# Nanobody variants against replication protein A 14 kDa subunit B

A phenylalanine one residue from the end of the target's chain marks this binding site, flanked by two leucines in a short hydrophobic tail. The target is replication protein A 14 kDa subunit B from flowering plants (Mesangiospermae), part of a complex that binds single-stranded DNA.

Target sequence: MDTSNPAVFVNMELLRMYVGRKVRAVIQVIRSEGGVIIGKSTDEQQLVIKGTPPSFPLTTFVEVIGIADSNQSIRAEIWTNFGDTFDTYAYNQLCQLANGEYKHLFL

Starting nanobody sequence: QVQLQESGGGLVQAGGSLRLSCTTSGRTSSILVLSWFRQAPGEEREFVGAIFPLVPYIDYADSVKGRFTISRDNAKNTFYLQMNSLKTEDTAVYYCAALIALRDPSIKELLYWGQGTQVTVSS

Computed backbone of the complex, before any changes:
Amino acid sequence: MDTSNPAVFVNMELLRMYVGRKVRAVIQVIRSEGGVIIGKSTDEQQLVIKGTPPSFPLTTFVEVIGIADSNQSIRAEIWTNFGDTFDTYAYNQLCQLANGEYKHLFL
Amino acid sequence: QVQLQESGGGLVQAGGSLRLSCTTSGRTSSILVLSWFRQAPGEEREFVGAIFPLVPYIDYADSVKGRFTISRDNAKNTFYLQMNSLKTEDTAVYYCAALIALRDPSIKELLYWGQGTQVTVSS
Repeated sequence: MDTSNPAVFVNMELLRMYVGRKVRAVIQVIRSEGGVIIGKSTDEQQLVIKGTPPSFPLTTFVEVIGIADSNQSIRAEIWTNFGDTFDTYAYNQLCQLANGEYKHLFL
Repeated sequence: QVQLQESGGGLVQAGGSLRLSCTTSGRTSSILVLSWFRQAPGEEREFVGAIFPLVPYIDYADSVKGRFTISRDNAKNTFYLQMNSLKTEDTAVYYCAALIALRDPSIKELLYWGQGTQVTVSS
């Protein structure tokens, strides 16, 4: 899959600013429900992940890349397992810095 | 807090290849982004590419996609820029940079630069 724009690093606070855009986020998988994955964002809010789930079992922490289709949901295209531990504090800082003063380091 | 040192620069003919290294030390576990930039004489510093220790993502400037590859060796605290199919317009001083996470509130500097390594591509 070819993308002309890089996926923007987001947590839940930032997601609303990127509706319609390609984003990347790390979630803690909570449950599968009604054809979607319910996850917890790195800033501790519920996030709904739509799209075809992968054929492999998901670990506790997963990165999703996809289109932000609402301020609380992502239609995922790519899923990557990150295992059962993840530095959510550092990830939130990455999200903030990537969308602020240092965003030129991410192009 | 973090020190960076580039190496591997030199003179190479167009169409050739060169591998740059950036060795990091200090608070390397706090690094959020490792980037390569370059600067030709009289020009502004230009983004080349970046790797993110927390995620399996590598970003490249359009001008180098398909020719340059970034990788890292965590055991050696080193990340690399493999430059293939070099062109004379790739001639520049190449810098690595690190952006770190704020874990100690007394720290004021988040962005650190190396001293640069010269790459010269002759025709």

That phenylalanine is the target's F106, between L105 and L107. The site also includes a helix carrying Y89, A90, Y91, Q93, L94 and L97, the loop residues F9, F86, D87 and Y102, and the strand residues R24, E63 and F82. The nanobody meets it with framework residues and all three binding loops, CDR1 to CDR3. Numbering is sequential along each chain and follows no antibody scheme.

All structures here are predicted, and each outcome comes from a computed interface score, untested by experiment. Each candidate is made from, and compared with, the best design so far, called the template.

1. The mutation L111W replaces a CDR3 leucine that rests against the target's Y102 and L105. The candidate is inferior by the score. Tryptophan keeps both partners, but the nanobody shifts: its R103 gains the target's Y89, while its L32, V33 and F37 lose L94, F106 and L105, respectively. The larger ring probably fits only at the expense of packing elsewhere.

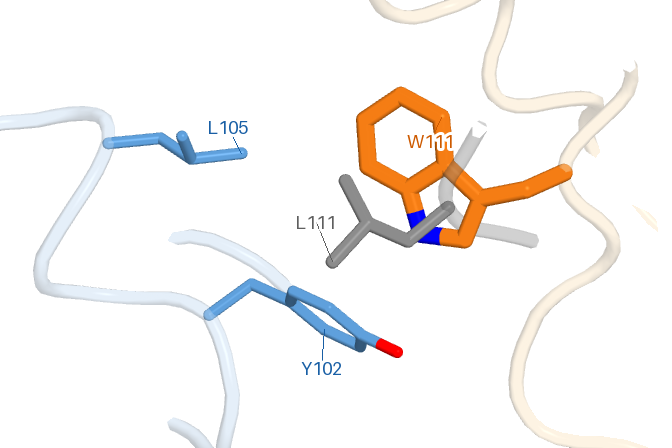
L111W beside the target's Y102 and L105, with the old side chain in gray, the new one in orange and target residues in blue. Dashes in these pictures mark polar contacts in a single prediction; the description keeps to bonds found in a majority of the models.

2. F52M changes a CDR2 phenylalanine that lies against the target's F9, L94 and F106. The score is about level, and the template stays. Methionine reaches the same three residues, which suggests that a flexible hydrophobic chain can stand in for the ring.

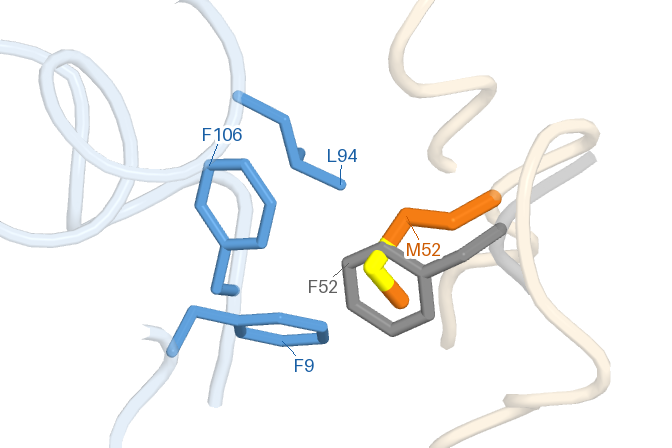
F52M with the target's F9, L94 and F106.

3. L54P puts proline in place of a CDR2 leucine that touches A90 and Y91 on the target's helix. By the score, this candidate is far inferior. Proline keeps only A90, although the binder's R103 picks up the target's Y89. Lost packing against Y91 is a likely cost, and proline may also constrain the loop unfavorably.

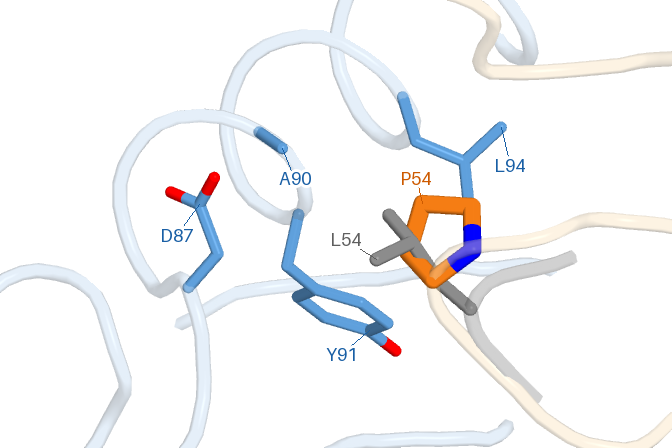
L54P with the target's D87, A90, Y91 and L94.

4. L54K gives that same leucine's place beside A90 and Y91 to lysine. The result is inferior by the score. Lysine touches only A90, and the nanobody shifts. Its F52 and V55 leave the target's F9 and its L102 loses a hydrogen bond to Y89, while its V55 gains F86 and its Y57 bonds to E63. A charged tip appears poorly suited to this hydrophobic spot.

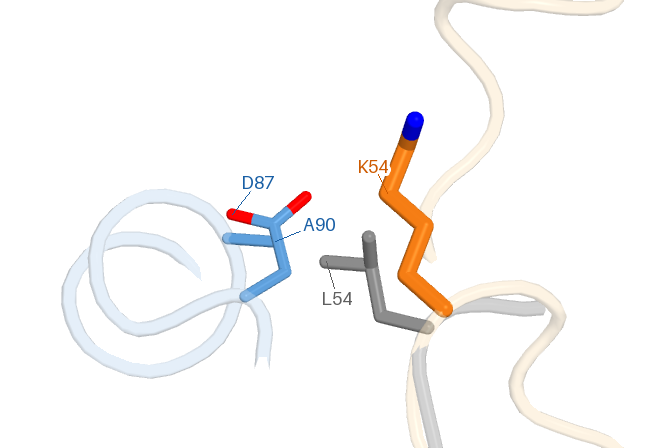
L54K with the target's D87 and A90, the old binder laid onto the new pose.

5. L54V and R103Y come together, shortening the leucine next to the target's A90 and Y91 and replacing a CDR3 arginine that forms a salt bridge with the target's D87. The pair is inferior by the score. Valine meets the target's F86 and Y91 but misses A90, and tyrosine trades the salt bridge for contact with Y89. The binder's L32 also loses L94, and its V55 exchanges F9 for F86. Either mutation, or both, could be responsible.

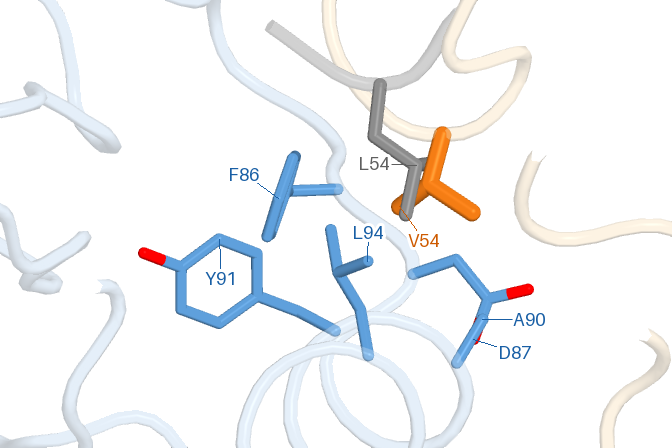
L54V with the target's F86, D87, A90, Y91 and L94.

6. R103G removes the binder side chain that pairs with the target's D87. The score rates this candidate inferior. Glycine makes no lasting contact, and neighboring L102 loses its backbone hydrogen bond to the target's Y89. The missing salt bridge need not be the cause, since glycine also frees the backbone and may loosen this stretch of CDR3.

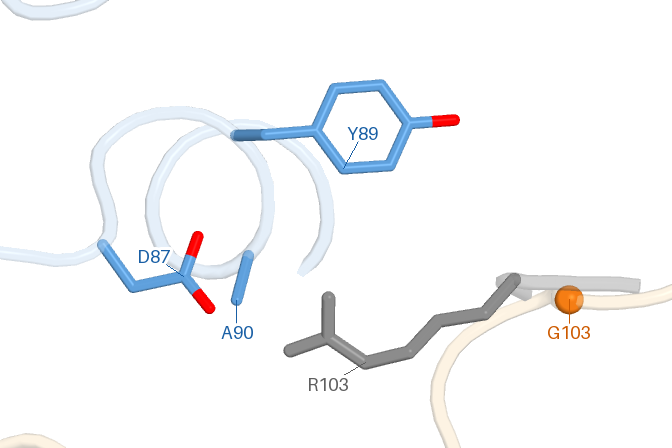
R103G with the target's D87, Y89 and A90.

7. L54D introduces aspartate where the binder's leucine meets the target's A90 and Y91. It is far inferior by the score. The prediction cannot place this nanobody reliably, so no new contacts can be read. Plausibly, burying a short, charged side chain is costly here, especially near the target's acidic D87.

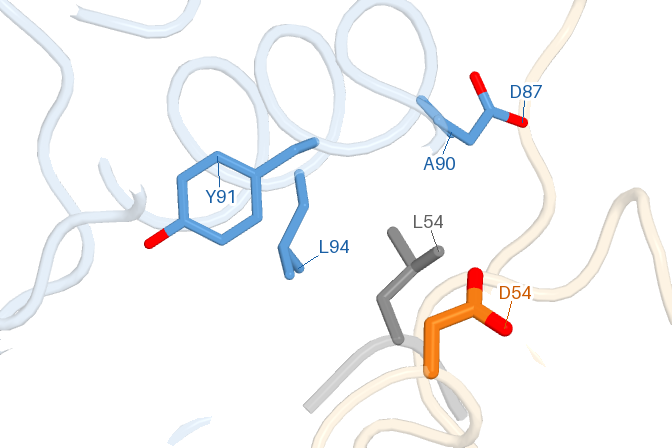
L54D laid onto the template's pose, with the target's D87, A90, Y91 and L94.

8. V55H alters a CDR2 valine nestled among the target's F9, F82 and Y91. This candidate is inferior to the template by the score. Histidine retains F9 and F82 but loses Y91, and the binder's Y57 comes away from F9. The aromatic cluster seems to suit a compact hydrophobic group better than a larger, polar ring.

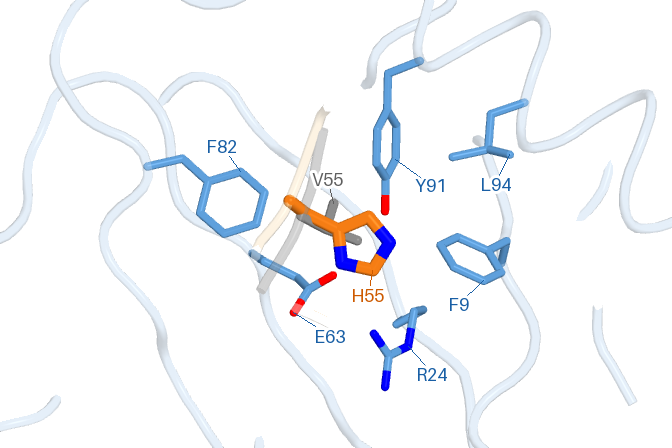
V55H with the target's F9, R24, E63, F82, Y91 and L94.

9. I100E replaces a CDR3 isoleucine that only grazes the target's L97. By the score, the mutation is inferior. Glutamate is just as peripheral, so direct contacts do not explain the result. The binder's L102 loses its backbone hydrogen bond to the target's Y89, hinting at an effect on loop shape.

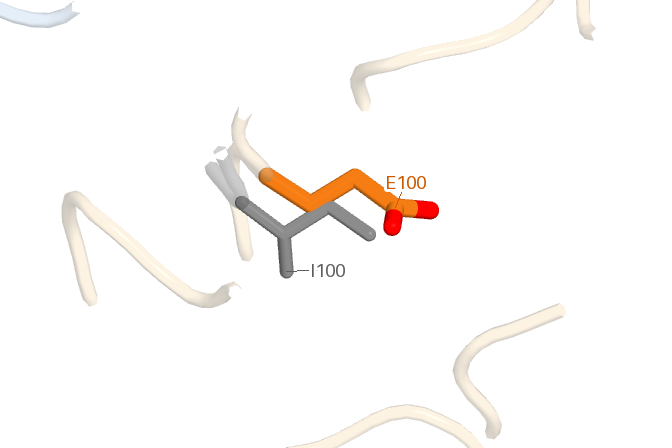
I100E, with no target residue close enough to be drawn.

10. D59R reverses the charge of a CDR2 aspartate that lightly brushes the target's F106 and L107. The score is essentially unchanged, and the template keeps aspartate. Arginine forms a hydrogen bond to the backbone of F106, but the cost of ordering a long side chain and stripping its water may cancel any gain.

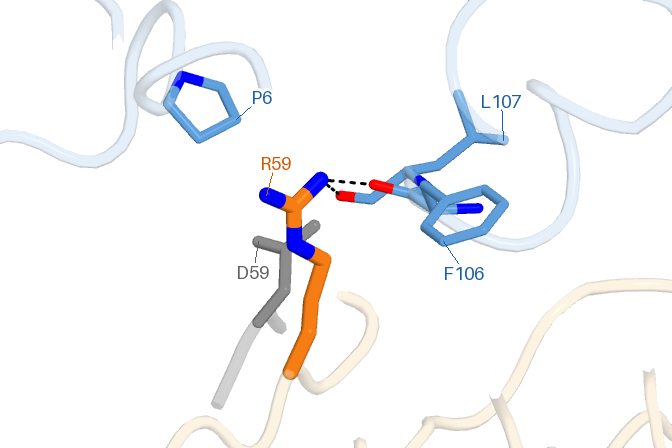
D59R with the target's P6, F106 and L107.

11. F52Y adds a hydroxyl to the CDR2 ring that contacts the target's F9, L94 and F106. The candidate is superior by the score and becomes the template. Tyrosine keeps F9 and F106 and gives up L94, while the binder's D59 gains a salt bridge with the target's R24 and packing against L107. The benefit may be indirect, with tyrosine settling CDR2 in a position that helps another residue engage.

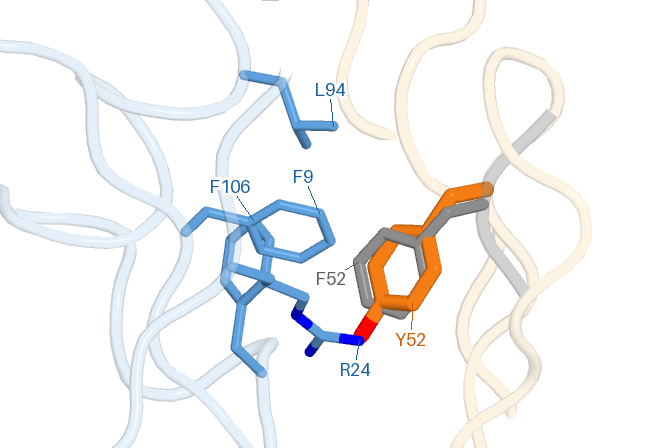
F52Y with the target's F9, R24, L94 and F106.

12. L54W, made on the template carrying Y52, enlarges the side chain facing the target's A90 and Y91. The score finds it far inferior. Tryptophan contacts only A90. The binder's V55 also loses the target's Y91, its F47 loses F106, and its S35 loses a hydrogen bond to the backbone of L105. Hydrophobicity alone seems insufficient, and the ring is probably too bulky for the space leucine fills.

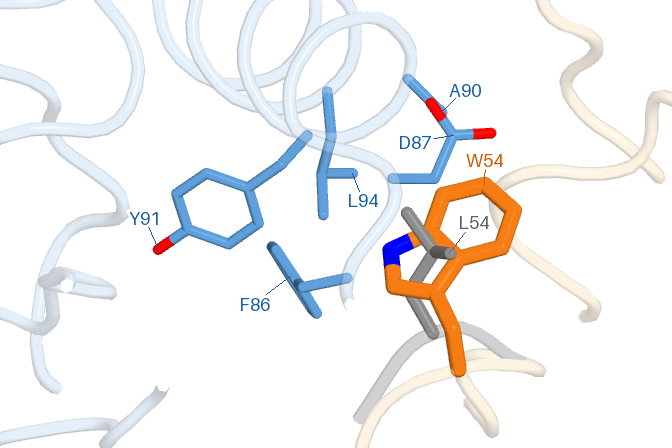
L54W with the target's F86, D87, A90, Y91 and L94.

13. Y57S trims a CDR2 tyrosine that leans on the target's R24. This mutation is superior by the score and joins F52Y in the template. Serine forms a hydrogen bond with R24, and the binder's L32 moves its contact from A90 to L97 along the target's helix. A small polar partner likely suits the arginine better than a large ring pressed against it.

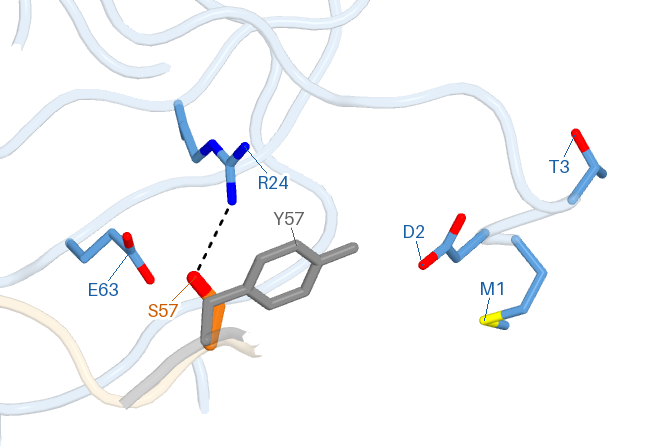
Y57S with the target's M1, D2, T3, R24 and E63.

14. L32I moves the branch point of a CDR1 side chain that now touches the target's Q93, L94 and L97. Candidate and template are comparable by the score, so leucine stays. Isoleucine loses L97, while the binder's D59 gains the target's P6 and its L102 gains a backbone hydrogen bond to Y89. These small changes may offset one another.

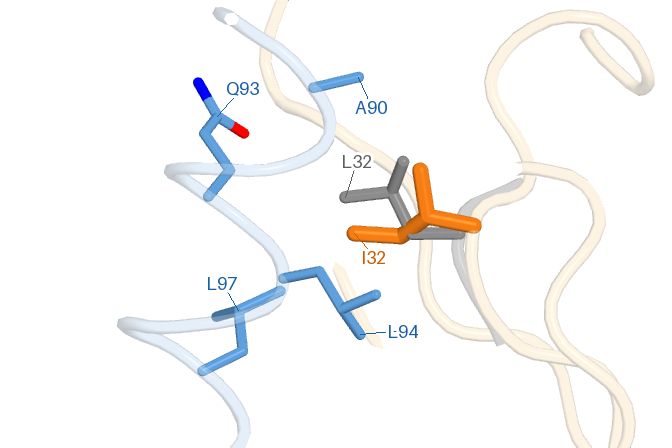
L32I with the target's A90, Q93, L94 and L97.

15. R103K substitutes lysine for the CDR3 arginine paired with the target's D87. The score hardly moves, and arginine is retained. Lysine holds no persistent contact, so a stable salt bridge appears dispensable. Set beside glycine in candidate 6, this suggests that a long side chain, a nearby positive charge or a less flexible backbone matters more.

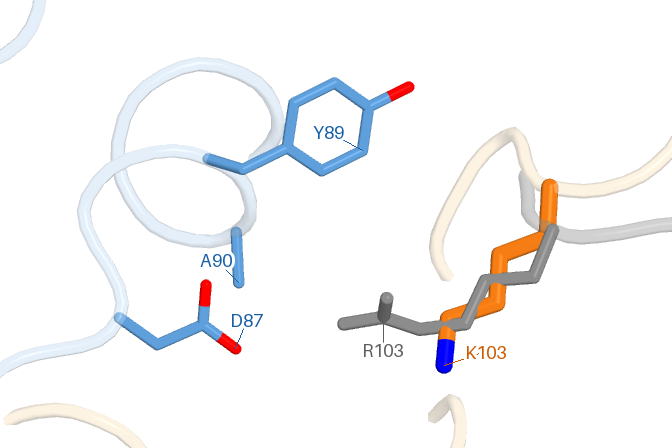
R103K with the target's D87, Y89 and A90.

16. P56G and I58A change two CDR2 residues, a proline that touches the target's F82 and an isoleucine with no regular target partner. Together they are superior by the score, and both enter the template. Neither new residue stays in contact with the target. Elsewhere, the binder's L54 gains F86, its L32 returns from L97 to A90, its D59 loses the salt bridge to R24 and its L99 loses L105. The loop may be settling differently, but the contacts offer no clear explanation, and neither mutation can be credited alone.

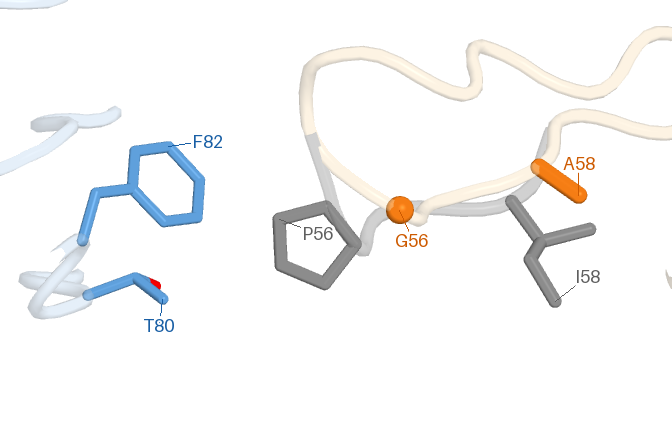
P56G and I58A with the target's T80 and F82.

17. L99V and R103Y both alter CDR3, where the leucine lies against the target's L97, Y102 and F106 and the arginine pairs with D87. The combination is inferior by the score. Valine keeps L97 and gains L105 but loses both aromatic partners. Tyrosine forms a hydrogen bond with D87 and touches Y89, and the binder's L32 regains L97. Valine's shorter reach is a plausible cause, but neither mutation is tested alone.

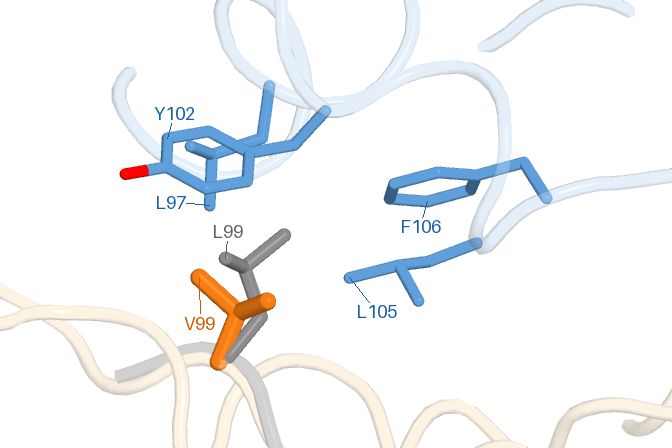
L99V with the target's L97, Y102, L105 and F106.

The best design overall is candidate 16, which carries F52Y, P56G, Y57S and I58A. It is far superior to the starting nanobody by the score, and its interface is predicted with confidence.

Final sequence: QVQLQESGGGLVQAGGSLRLSCTTSGRTSSILVLSWFRQAPGEEREFVGAIYPLVGSADYADSVKGRFTISRDNAKNTFYLQMNSLKTEDTAVYYCAALIALRDPSIKELLYWGQGTQVTVSS

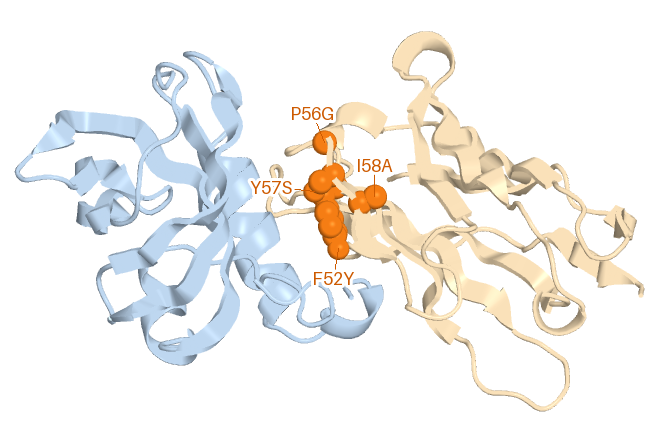
The whole final complex, with the target in pale blue, the binder in pale orange and the side chains that differ from the start as orange spheres.

Against this target, the predictions favor a closely fitted hydrophobic center with polar partners around it. Binder position 54 shows the clearest preference, for leucine against the target's F86, A90 and Y91. Beside it, a compact valine at 55 suits the target's F9, F82 and Y91. At binder position 52, tyrosine is favored over phenylalanine or methionine for meeting F9 and F106, and at 57, serine supplies a hydrogen bond to R24. Glycine at 56 and alanine at 58 are favored as a pair.

In the modelled complex, the binder's V33, F37, F47, L99, L110 and L111 cover the target's Y102 and hydrophobic tail, while its S35 and L102 add hydrogen bonds, though most of these positions are never varied. There is some freedom at binder position 32, which accepts leucine or isoleucine, and at 103, which accepts arginine or lysine.

The predictions weigh most heavily against proline, aspartate or tryptophan at binder position 54. They also disfavor lysine there, histidine at 55, glutamate at 100, glycine at 103, tryptophan at 111, and tyrosine at 103 combined with valine at either 54 or 99.